# Mutating a nanobody against a Knr4/Smi1-like protein

The target, a Knr4/Smi1-like domain-containing protein from Pseudomonadota: MDIKRLNVNFGGTPSPGYQGGDAAINDVAALVHSALPSSYIDFIKEADGGHPEIGSFAPVGGDAGNLFDIDLFYSFGDSRGTNIKAALARWGSILGQNALPIGRDGGGNQIYIDLTNGGQSVWIFLHDEENHRLKIANDFEAFIGLLQENPDFI

The starting nanobody: EVQLLESGGGEVQPGGSLRLSCAASGFTLSDYAISWYRQAPGKQREWVSTIGSSGRTYYAESVKGRFTISRDNAKNTLYLQMSSLRAEDTAVYYCARRRSGSIRFSDPNFVGVWGQGTLVTVKP

Folding the sequences together gives this model.
């Protein structure tokens, strides 16, 4: 999984890896009633939240020609307005009890991992289209691998 | 009901400045990507600028460095500060709520809600 190619950052400063130990990870796993995917934990340990410079994607079954851009990955560290527990407090009941919010796009849509029945697929929740959900990837590693530059701003 | 109401248009000399406002009602601006578009007579509507839900901003090349998009979440109001205005900036300016966070800003088909527009005239 090539995390460094994304250049995940806070205001141009590369995001540090999470170093806070297992307690916060275990708290989130309890809140979503599932173990967190190991590929996602590896990602957080290298880059704990922030904006990826390479973060555009097309969900499966979305409108033709439409692209989305990751605005922000949520963090486990103490980070105002970007913390994963805050995202769970706001979106958890809407997304479902086995949904792990991992970030948002520029339109306020939630990017999450569906952990139902031991699954690991990555989805986007479209809050402005009658709560429609579109699949992005089969797991987190595949999700990171498909991210591309925004073609309108290369 | 969802509405976008633009104001602040008018006549200005070349090199002048104007601030456009867009008052939103029926939804929270910071939950969406919100854009400015403009349409000169006889031309297609063109993208000007977008502010994302987190406050990240984007500009068309023709306005970069001259225009600043911003919002006031407490007033639920979007702004476009325009400076160094040119005759080519003469247009009706529209506030627009984007659908689904689409990043294809130049494609107006991904706009979900349009305002009524405010006219900006830069004198020749």
């Amino acid at each position: 999984m090539d995390i460094k190619r994304l250049n995940v950052n806070f205001g141009g400063t590369p995001s540090p890896g999470y170093q806070g130990g297992d307690a916060a990870i275990n708290d989130v796993a309890a809140l979503v009633h599932s173990a967190l995917p190991s590929s996602y934990i590896d990602f957080i340990k290298e880059a704990d939240g922030g904006h990826p410079e390479i973060g555009s994607f097309a969900p499966v079954g979305g409108d033709a020609g439409n692209l989305f851009d990751i605005d922000l990955f949520y963090s486990f560290g103490d980070s105002r307005g970007t913390n994963i527990k805050a995202a769970l407090a706001r979106w958890g009941s809407i997304l479902g009890q086995n949904a792990l919010p991992i970030g948002r796009d520029g339109g306020g849509n939630q990017i999450y991992i569906d952990l139902t029945n031991g699954g690991q697929s990555v989805w986007i929740f479209l809050h402005d289209e009658e709560n429609h959900r579109l699949k992005i990837a089969n797991d987190f590693e595949a999700f990171i691998g498909l991210l591309q530059e925004n073609p309108d701003f290369i | 009901e969802v509405q976008l109401l633009e104001s602040g248009g008018g006549e200005v000399q070349p090199g002048g400045s104007l601030r456009l406002s867009c008052a939103a009602s029926g939804f929270t601006l910071s939950d969406y990507a919100i854009s400015w578009y403009r349409q000169a007579p006889g031309k297609q509507r063109e993208w000007v600028s977008t502010i994302g839900s987190s406050g990240r901003t984007y500009y068309a090349e023709s306005v970069k460095g001259r225009f600043t998009i911003s919002r006031d979440n407490a007033k639920n109001t979007l702004y476009l500060q325009m400076s160094s205005l040119r005759a080519e900036d003469t247009a009706v300016y529209y506030c627009a709520r984007r659908r689904s966070g689409s990043i294809r800003f130049s494609d107006p088909n991904f706009v979900g809600v349009w305002g009524q527009g405010t006219l900006v005239t830069v004198k020749p």

The site is rich in acidic residues. The nanobody's CDR1 loop meets target His127 and Asp128, while CDR2 reaches target His51, Asp71 and Gly106. CDR3 runs along target Asn66 to Asp69 and forms salt bridges with target Asp63, Glu129 and Asp152.

All structures and binding outcomes here are computed predictions, not assay results. Numbering is sequential along each chain, and residues belong to the nanobody unless marked as the target's. Each mutant is made from, and compared with, the best design so far, called the working design.

## Mutant 1

Q: Would a mutant with Tyr32→Asn, Arg99→Tyr and Ile103→Ser outcompete the starting design?

A: No, it is predicted to lose heavily. Asn32 only grazes target His127 and Asp128, Tyr99 gives up salt bridges to target Asp63 and Glu129, and Ser103 stops packing against target Leu67. New hydrogen bonds apparently cannot compensate.

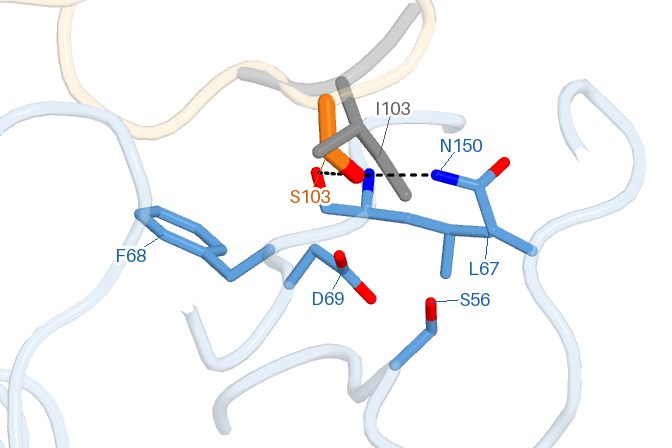
Ile103→Ser (old side chain gray, new orange) beside target Leu67, Phe68, Asp69 and Asn150 (blue). Throughout, dashed lines are the polar contacts of just the one model drawn; the text counts only contacts that most of the models share.

## Mutant 2

Q: Are Ala33→Ile, Gly52→Tyr and Tyr58→Phe likely to reinforce the interaction?

A: Yes, it is predicted to strengthen, and this becomes the working design. In CDR1, Ile33 packs against target Gly106 and Gly107, which alanine hardly reached. In CDR2, Tyr52 hydrogen-bonds to target Asp69 and covers target Asp71 and Gly106, while Phe58 still meets target Phe153. The larger side chains probably fill vacant space.

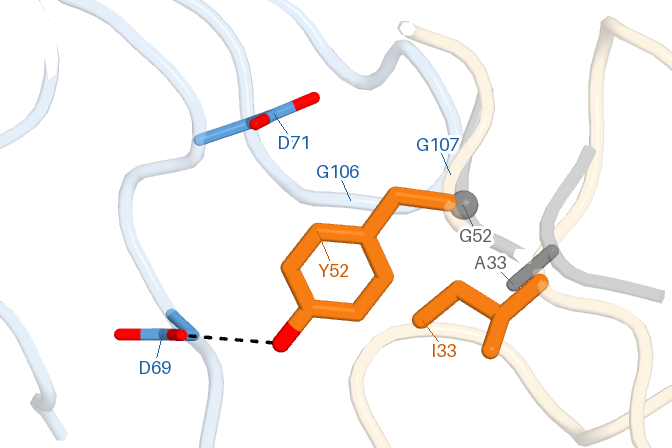
Gly52→Tyr and Ala33→Ile beside target Asp69, Asp71, Gly106 and Gly107.

## Mutant 3

Q: What would you expect Ser102→Gly to do to binding, if anything?

A: The prediction is stronger binding, so Gly102 is carried forward. Both versions of this CDR3 residue make backbone hydrogen bonds to target Asn66 and Leu67, so contacts do not explain the gain. Glycine may adopt the required conformation more easily.

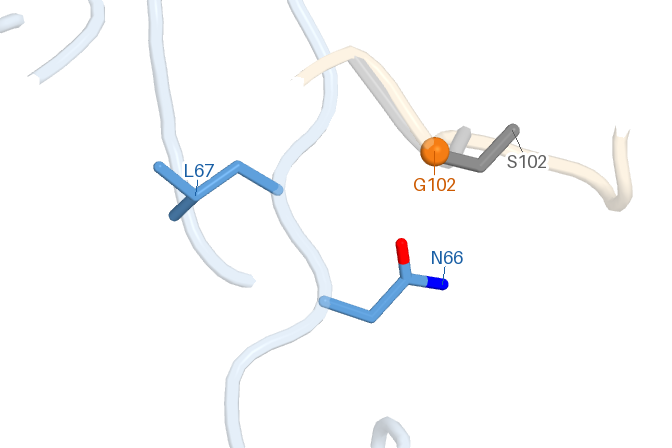
Ser102→Gly beside target Asn66 and Leu67.

## Mutant 4

Q: Would a mutant with Tyr32→Glu, Arg56→Ser and Phe110→His outcompete the working design?

A: No, it is expected to fall far behind. CDR2 loses Arg56's salt bridge to target Asp71, and CDR3 loses Phe110's packing against target Gly65 and Asn66. Glu32 no longer touches target Asp128, which may repel it.

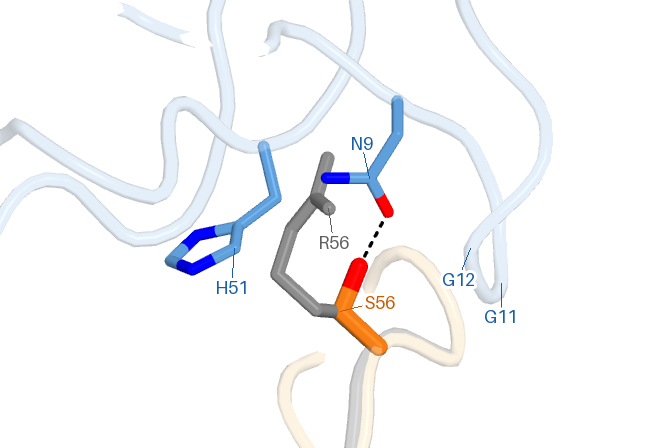
Arg56→Ser near target Asn9 and His51, with the old binder overlaid on the new pose.

## Mutant 5

Q: Is the interaction likely to be reinforced by Arg56→Thr, Ser100→Thr and Phe105→Pro?

A: No, it is predicted to weaken. Thr56 offers target Asp71 a hydrogen bond instead of a salt bridge, and Thr100 in CDR3 loses a hydrogen bond to target Asn109. Pro105's added packing against target Asp152 and Phe153 seems insufficient compensation.

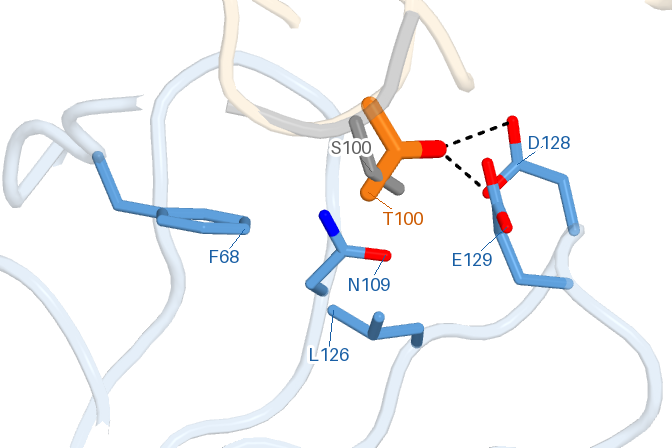
Ser100→Thr among target Phe68, Asn109, Leu126, Asp128 and Glu129.

## Mutant 6

Q: How would you expect Ser53→Tyr, Arg56→Gly and Phe105→Tyr to affect binding?

A: Modelled binding weakens. Tyr53 reaches the target's Arg104 but loses the backbone hydrogen bond to target Gly106, perhaps through crowding. Gly56 lets go of target His51 and Asp71, although Tyr105 gains contact with target Asp152 and Phe153.

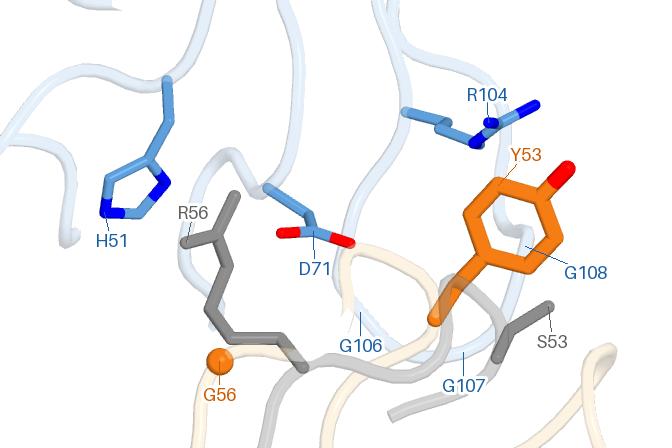
Ser53→Tyr and Arg56→Gly near target His51, Asp71, Arg104 and Gly106.

## Mutant 7

Q: Would a mutant with Arg56→Asn, Arg99→Gly and Ser106→Gly outcompete the working design?

A: No, it is predicted to lose by a wide margin. Salt bridges to target Asp71, Asp63 and Glu129 disappear, Gly106 holds target Asp152 only through its backbone, and the binder shifts. Removing two positive charges probably suits this acidic surface poorly.

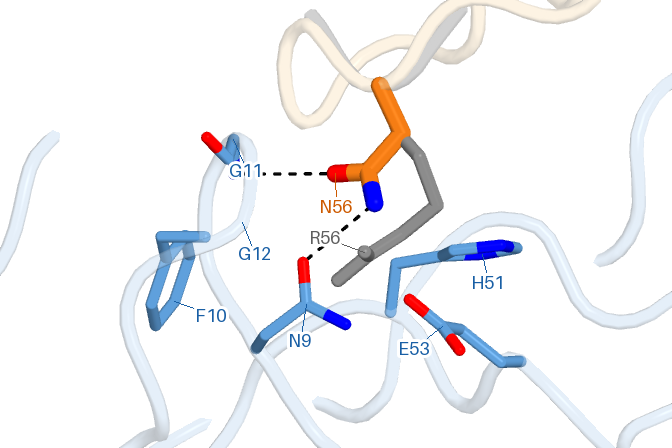
Arg56→Asn near target Asn9, Gly11 and His51, with the old binder overlaid on the new pose.

## Mutant 8

Q: Are Tyr52→Gln, Arg56→Leu and Ser106→Arg likely to reinforce the interaction?

A: No, the computed interaction is severely undermined. Gln52 still hydrogen-bonds to target Asp69 but packs less than the ring did. Leu56 cannot form a salt bridge with target Asp71, and Arg106, despite its complementary charge, loses the hydrogen bond to target Asp152.

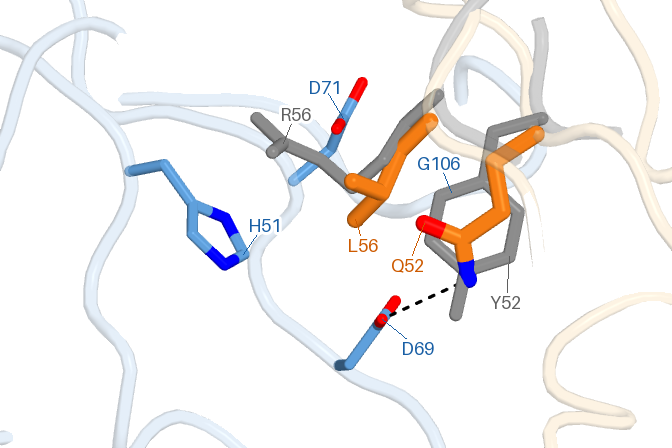
Tyr52→Gln and Arg56→Leu near target His51, Asp69, Asp71 and Gly106.

## Mutant 9

Q: What would you expect Ser53→Thr to do to binding, if anything?

A: Essentially no change is predicted, so Ser53 stays. Threonine preserves the contacts with target Gly106 and Gly107 and adds a hydrogen bond to the former's backbone. Either small hydroxyl side chain seems to fit.

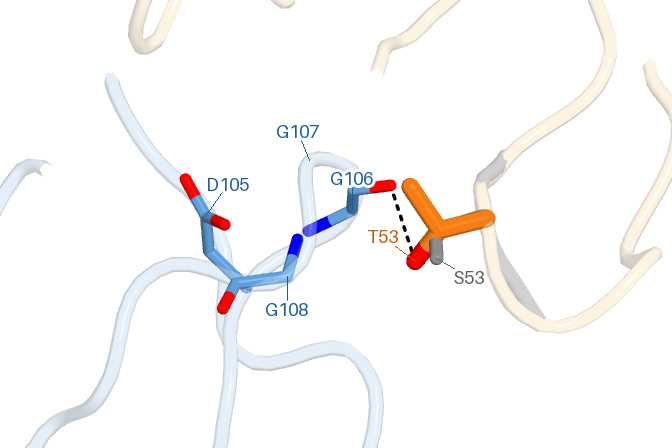
Ser53→Thr beside target Asp105 to Gly108.

## Mutant 10

Q: Would a mutant with Tyr52→Asn, Gly102→His and Phe110→Met outcompete the working design?

A: No, its predicted binding is far weaker. Asn52 loses packing against target Asp69 and Asp71, and Met110 finds no lasting contact. His102 and Ile103 lose their backbone hydrogen bonds to target Leu67, suggesting that bulk at 102 pries CDR3 away.

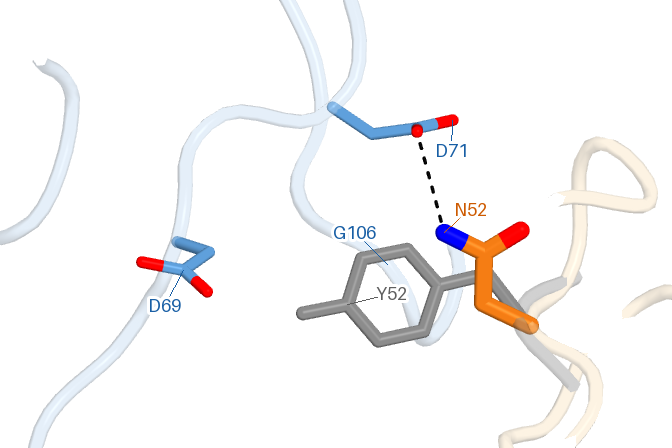
Tyr52→Asn beside target Asp69, Asp71 and Gly106.

## Mutant 11

Q: Is the interaction likely to be reinforced by Arg99→His, Ser100→Leu and Phe110→Leu?

A: No, it is expected to weaken. His99 forfeits the salt bridges to target Asp63 and Glu129, and Leu100 has no hydroxyl to offer target Asn109 and Asp128. Leu110 merely brushes target Gly65 and Asn66.

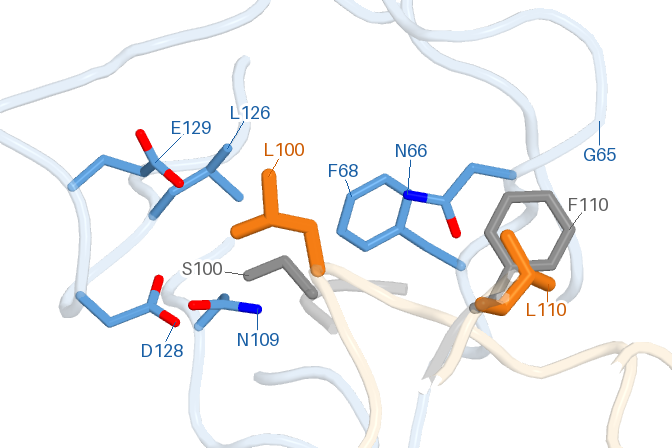
Ser100→Leu and Phe110→Leu near target Gly65, Asn66, Asn109 and Asp128.

## Mutant 12

Q: How would you expect Gly101→Tyr to affect binding?

A: Predicted binding is about the same, so Gly101 stays. The ring packs against target Asn66, Phe68 and Glu129, but Arg99 loses its salt bridge to target Asp63, and Ser100 its backbone bond to target Asn66. Gains and losses may cancel.

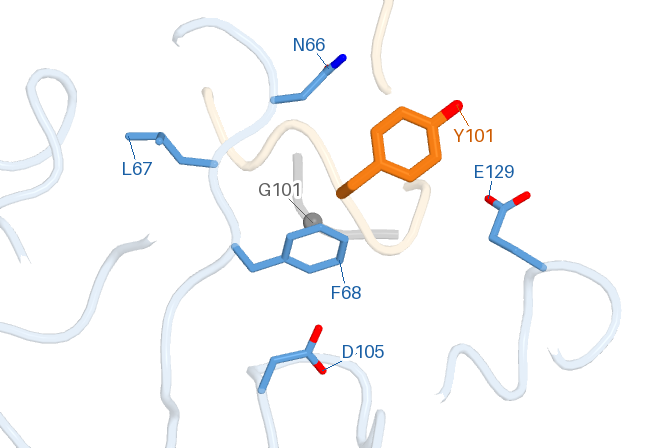
Gly101→Tyr beside target Asn66, Phe68 and Glu129.

## Mutant 13

Q: Would a mutant with Arg56→Ser, Gly101→Tyr and Ile103→Leu outcompete the working design?

A: No, it is predicted to trail badly. Ser56 loses the bonds to target His51 and Asp71, and Leu103 stops packing against target Leu67 and Asn150. Because Tyr101 alone is neutral, suspicion falls on the other two mutations.

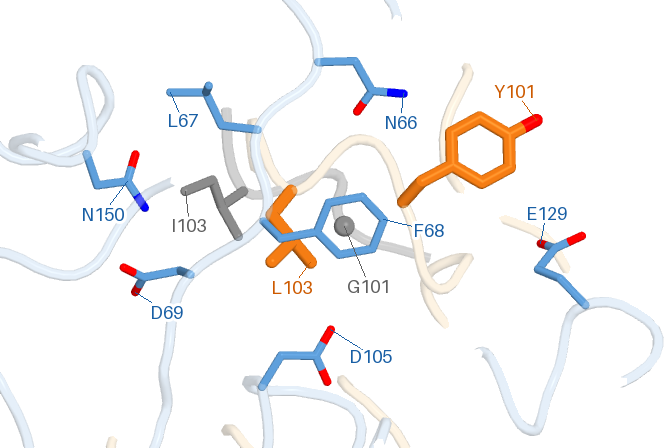
Ile103→Leu and Gly101→Tyr near target Asn66 to Asp69 and Asn150.

## Mutant 14

Q: Are Arg56→Asp, Phe58→Met and Arg104→Ala likely to reinforce the interaction?

A: No, the modelled interaction is greatly undermined. Asp56 sits near target Asp71, where like charges probably repel. Ala104 in CDR3 loses the salt bridge to target Asp152 and packing against target Leu67 and Pro151. Met58 only skims target Phe153.

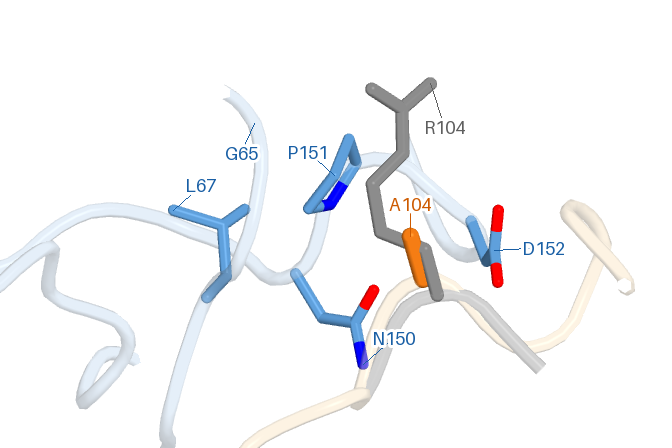
Arg104→Ala beside target Leu67, Pro151 and Asp152.

## Mutant 15

Q: What would you expect Ile33→Ser, Tyr52→Gly and Ser100→Thr to do to binding?

A: Computed binding drops sharply. Shrinking residues 33 and 52 removes their packing against target Asp69, Asp71, Gly106 and Gly107, although Ser33 gains a backbone bond to target Gly106. Thr100 again misses target Asn109.

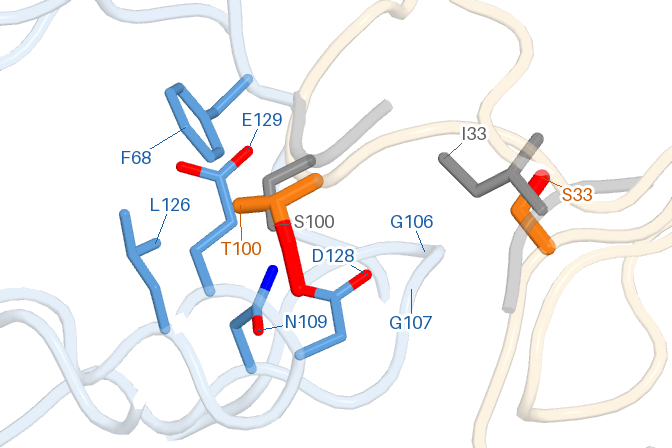
Ser100→Thr and Ile33→Ser near target Gly106, Gly107, Asn109 and Asp128.

## Mutant 16

Q: Would the Tyr52→Gly mutant outcompete the working design?

A: No, it is predicted to lose. The ring's packing and its hydrogen bond to target Asp69 vanish, isolating the contribution of Tyr52. The milder loss suggests that Ser33, Thr100 or both also hurt mutant 15.

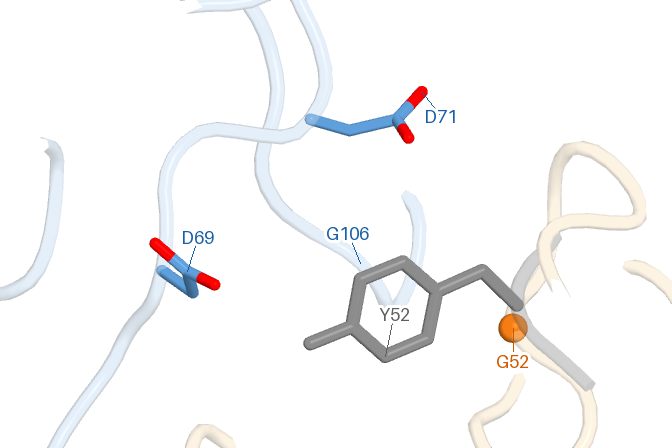
Tyr52→Gly beside target Asp69, Asp71 and Gly106.

## Mutant 17

Q: Is the interaction likely to be reinforced by Asp31→Leu, Tyr32→Lys and Ser100→Arg?

A: No, it is expected to weaken. CDR1 loosens its hold on target His127 and Asp128. Arg100 gains a salt bridge to target Glu129 but loses hydrogen bonds to target Asn109 and Asp128. Extra positive charge apparently is not enough.

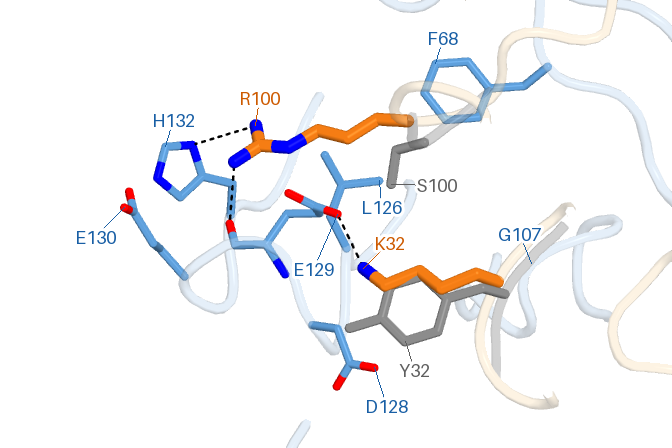
Ser100→Arg and Tyr32→Lys near target Gly107, Asp128 and Glu129.

## Mutant 18

Q: How would you expect Ser53→Thr, Ile103→Val and Phe110→Leu to affect binding?

A: Predicted binding strengthens, and all three mutations are kept. Thr53 adds hydrogen bonds to the backbone of target Gly106 and Gly108. Val103 retains its backbone bonds and packing along target Leu67 to Asp69, while Leu110 rests against target Asn66. Thr53 alone is neutral, so the gain may need the others, though the contacts do not show why.

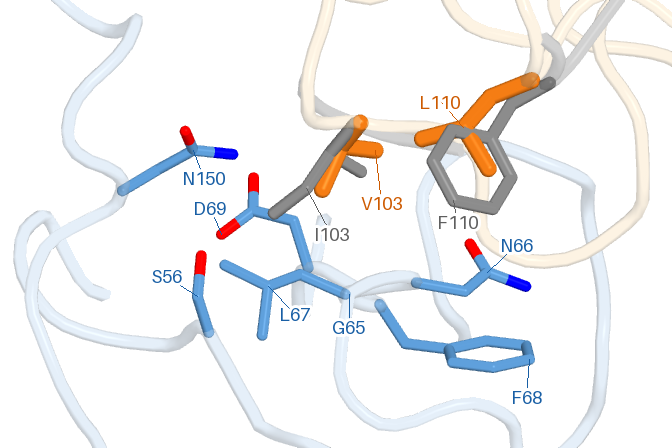
Ile103→Val and Phe110→Leu near target Gly65 to Asp69 and Asn150.

## What this target wants

The best design overall is mutant 18: EVQLLESGGGEVQPGGSLRLSCAASGFTLSDYIISWYRQAPGKQREWVSTIYTSGRTFYAESVKGRFTISRDNAKNTLYLQMSSLRAEDTAVYYCARRRSGGVRFSDPNLVGVWGQGTLVTVKP

It carries Ala33→Ile, Gly52→Tyr, Ser53→Thr, Tyr58→Phe, Ser102→Gly, Ile103→Val and Phe110→Leu, and is predicted to bind far better than the start.

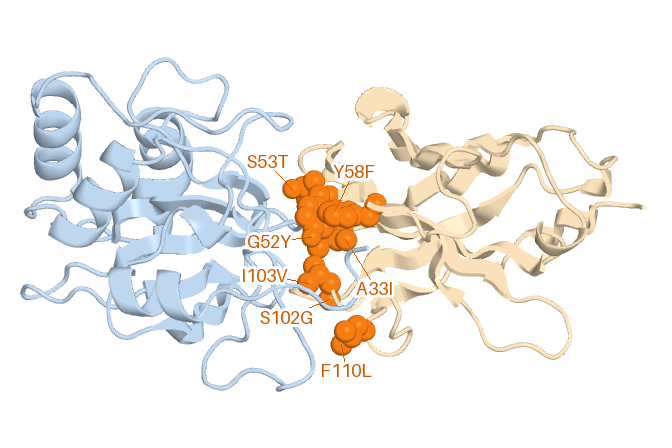
The final complex, with the target pale blue, the binder pale orange and mutated side chains as orange spheres.

The predictions most clearly favor Tyr52, whose ring and hydroxyl engage target Asp69, and Gly102, where CDR3 pairs with the target's backbone. Single mutations support both.

Less directly, they favor a hydrophobic residue at 33 against target Gly106 and Gly107, small hydroxyl side chains at 53 and 100, and β-branched isoleucine or valine at 103. They also favor keeping Tyr32, phenylalanine or leucine at 110, and arginines at 56, 99 and 104 opposite target Asp71, Asp63 and Asp152, respectively.

The predictions argue against shrinking Tyr52 and, on evidence from combined mutations only, against removing those arginines, placing acidic residues at 32 or 56, or adding bulky side chains at 53, 100 or 102.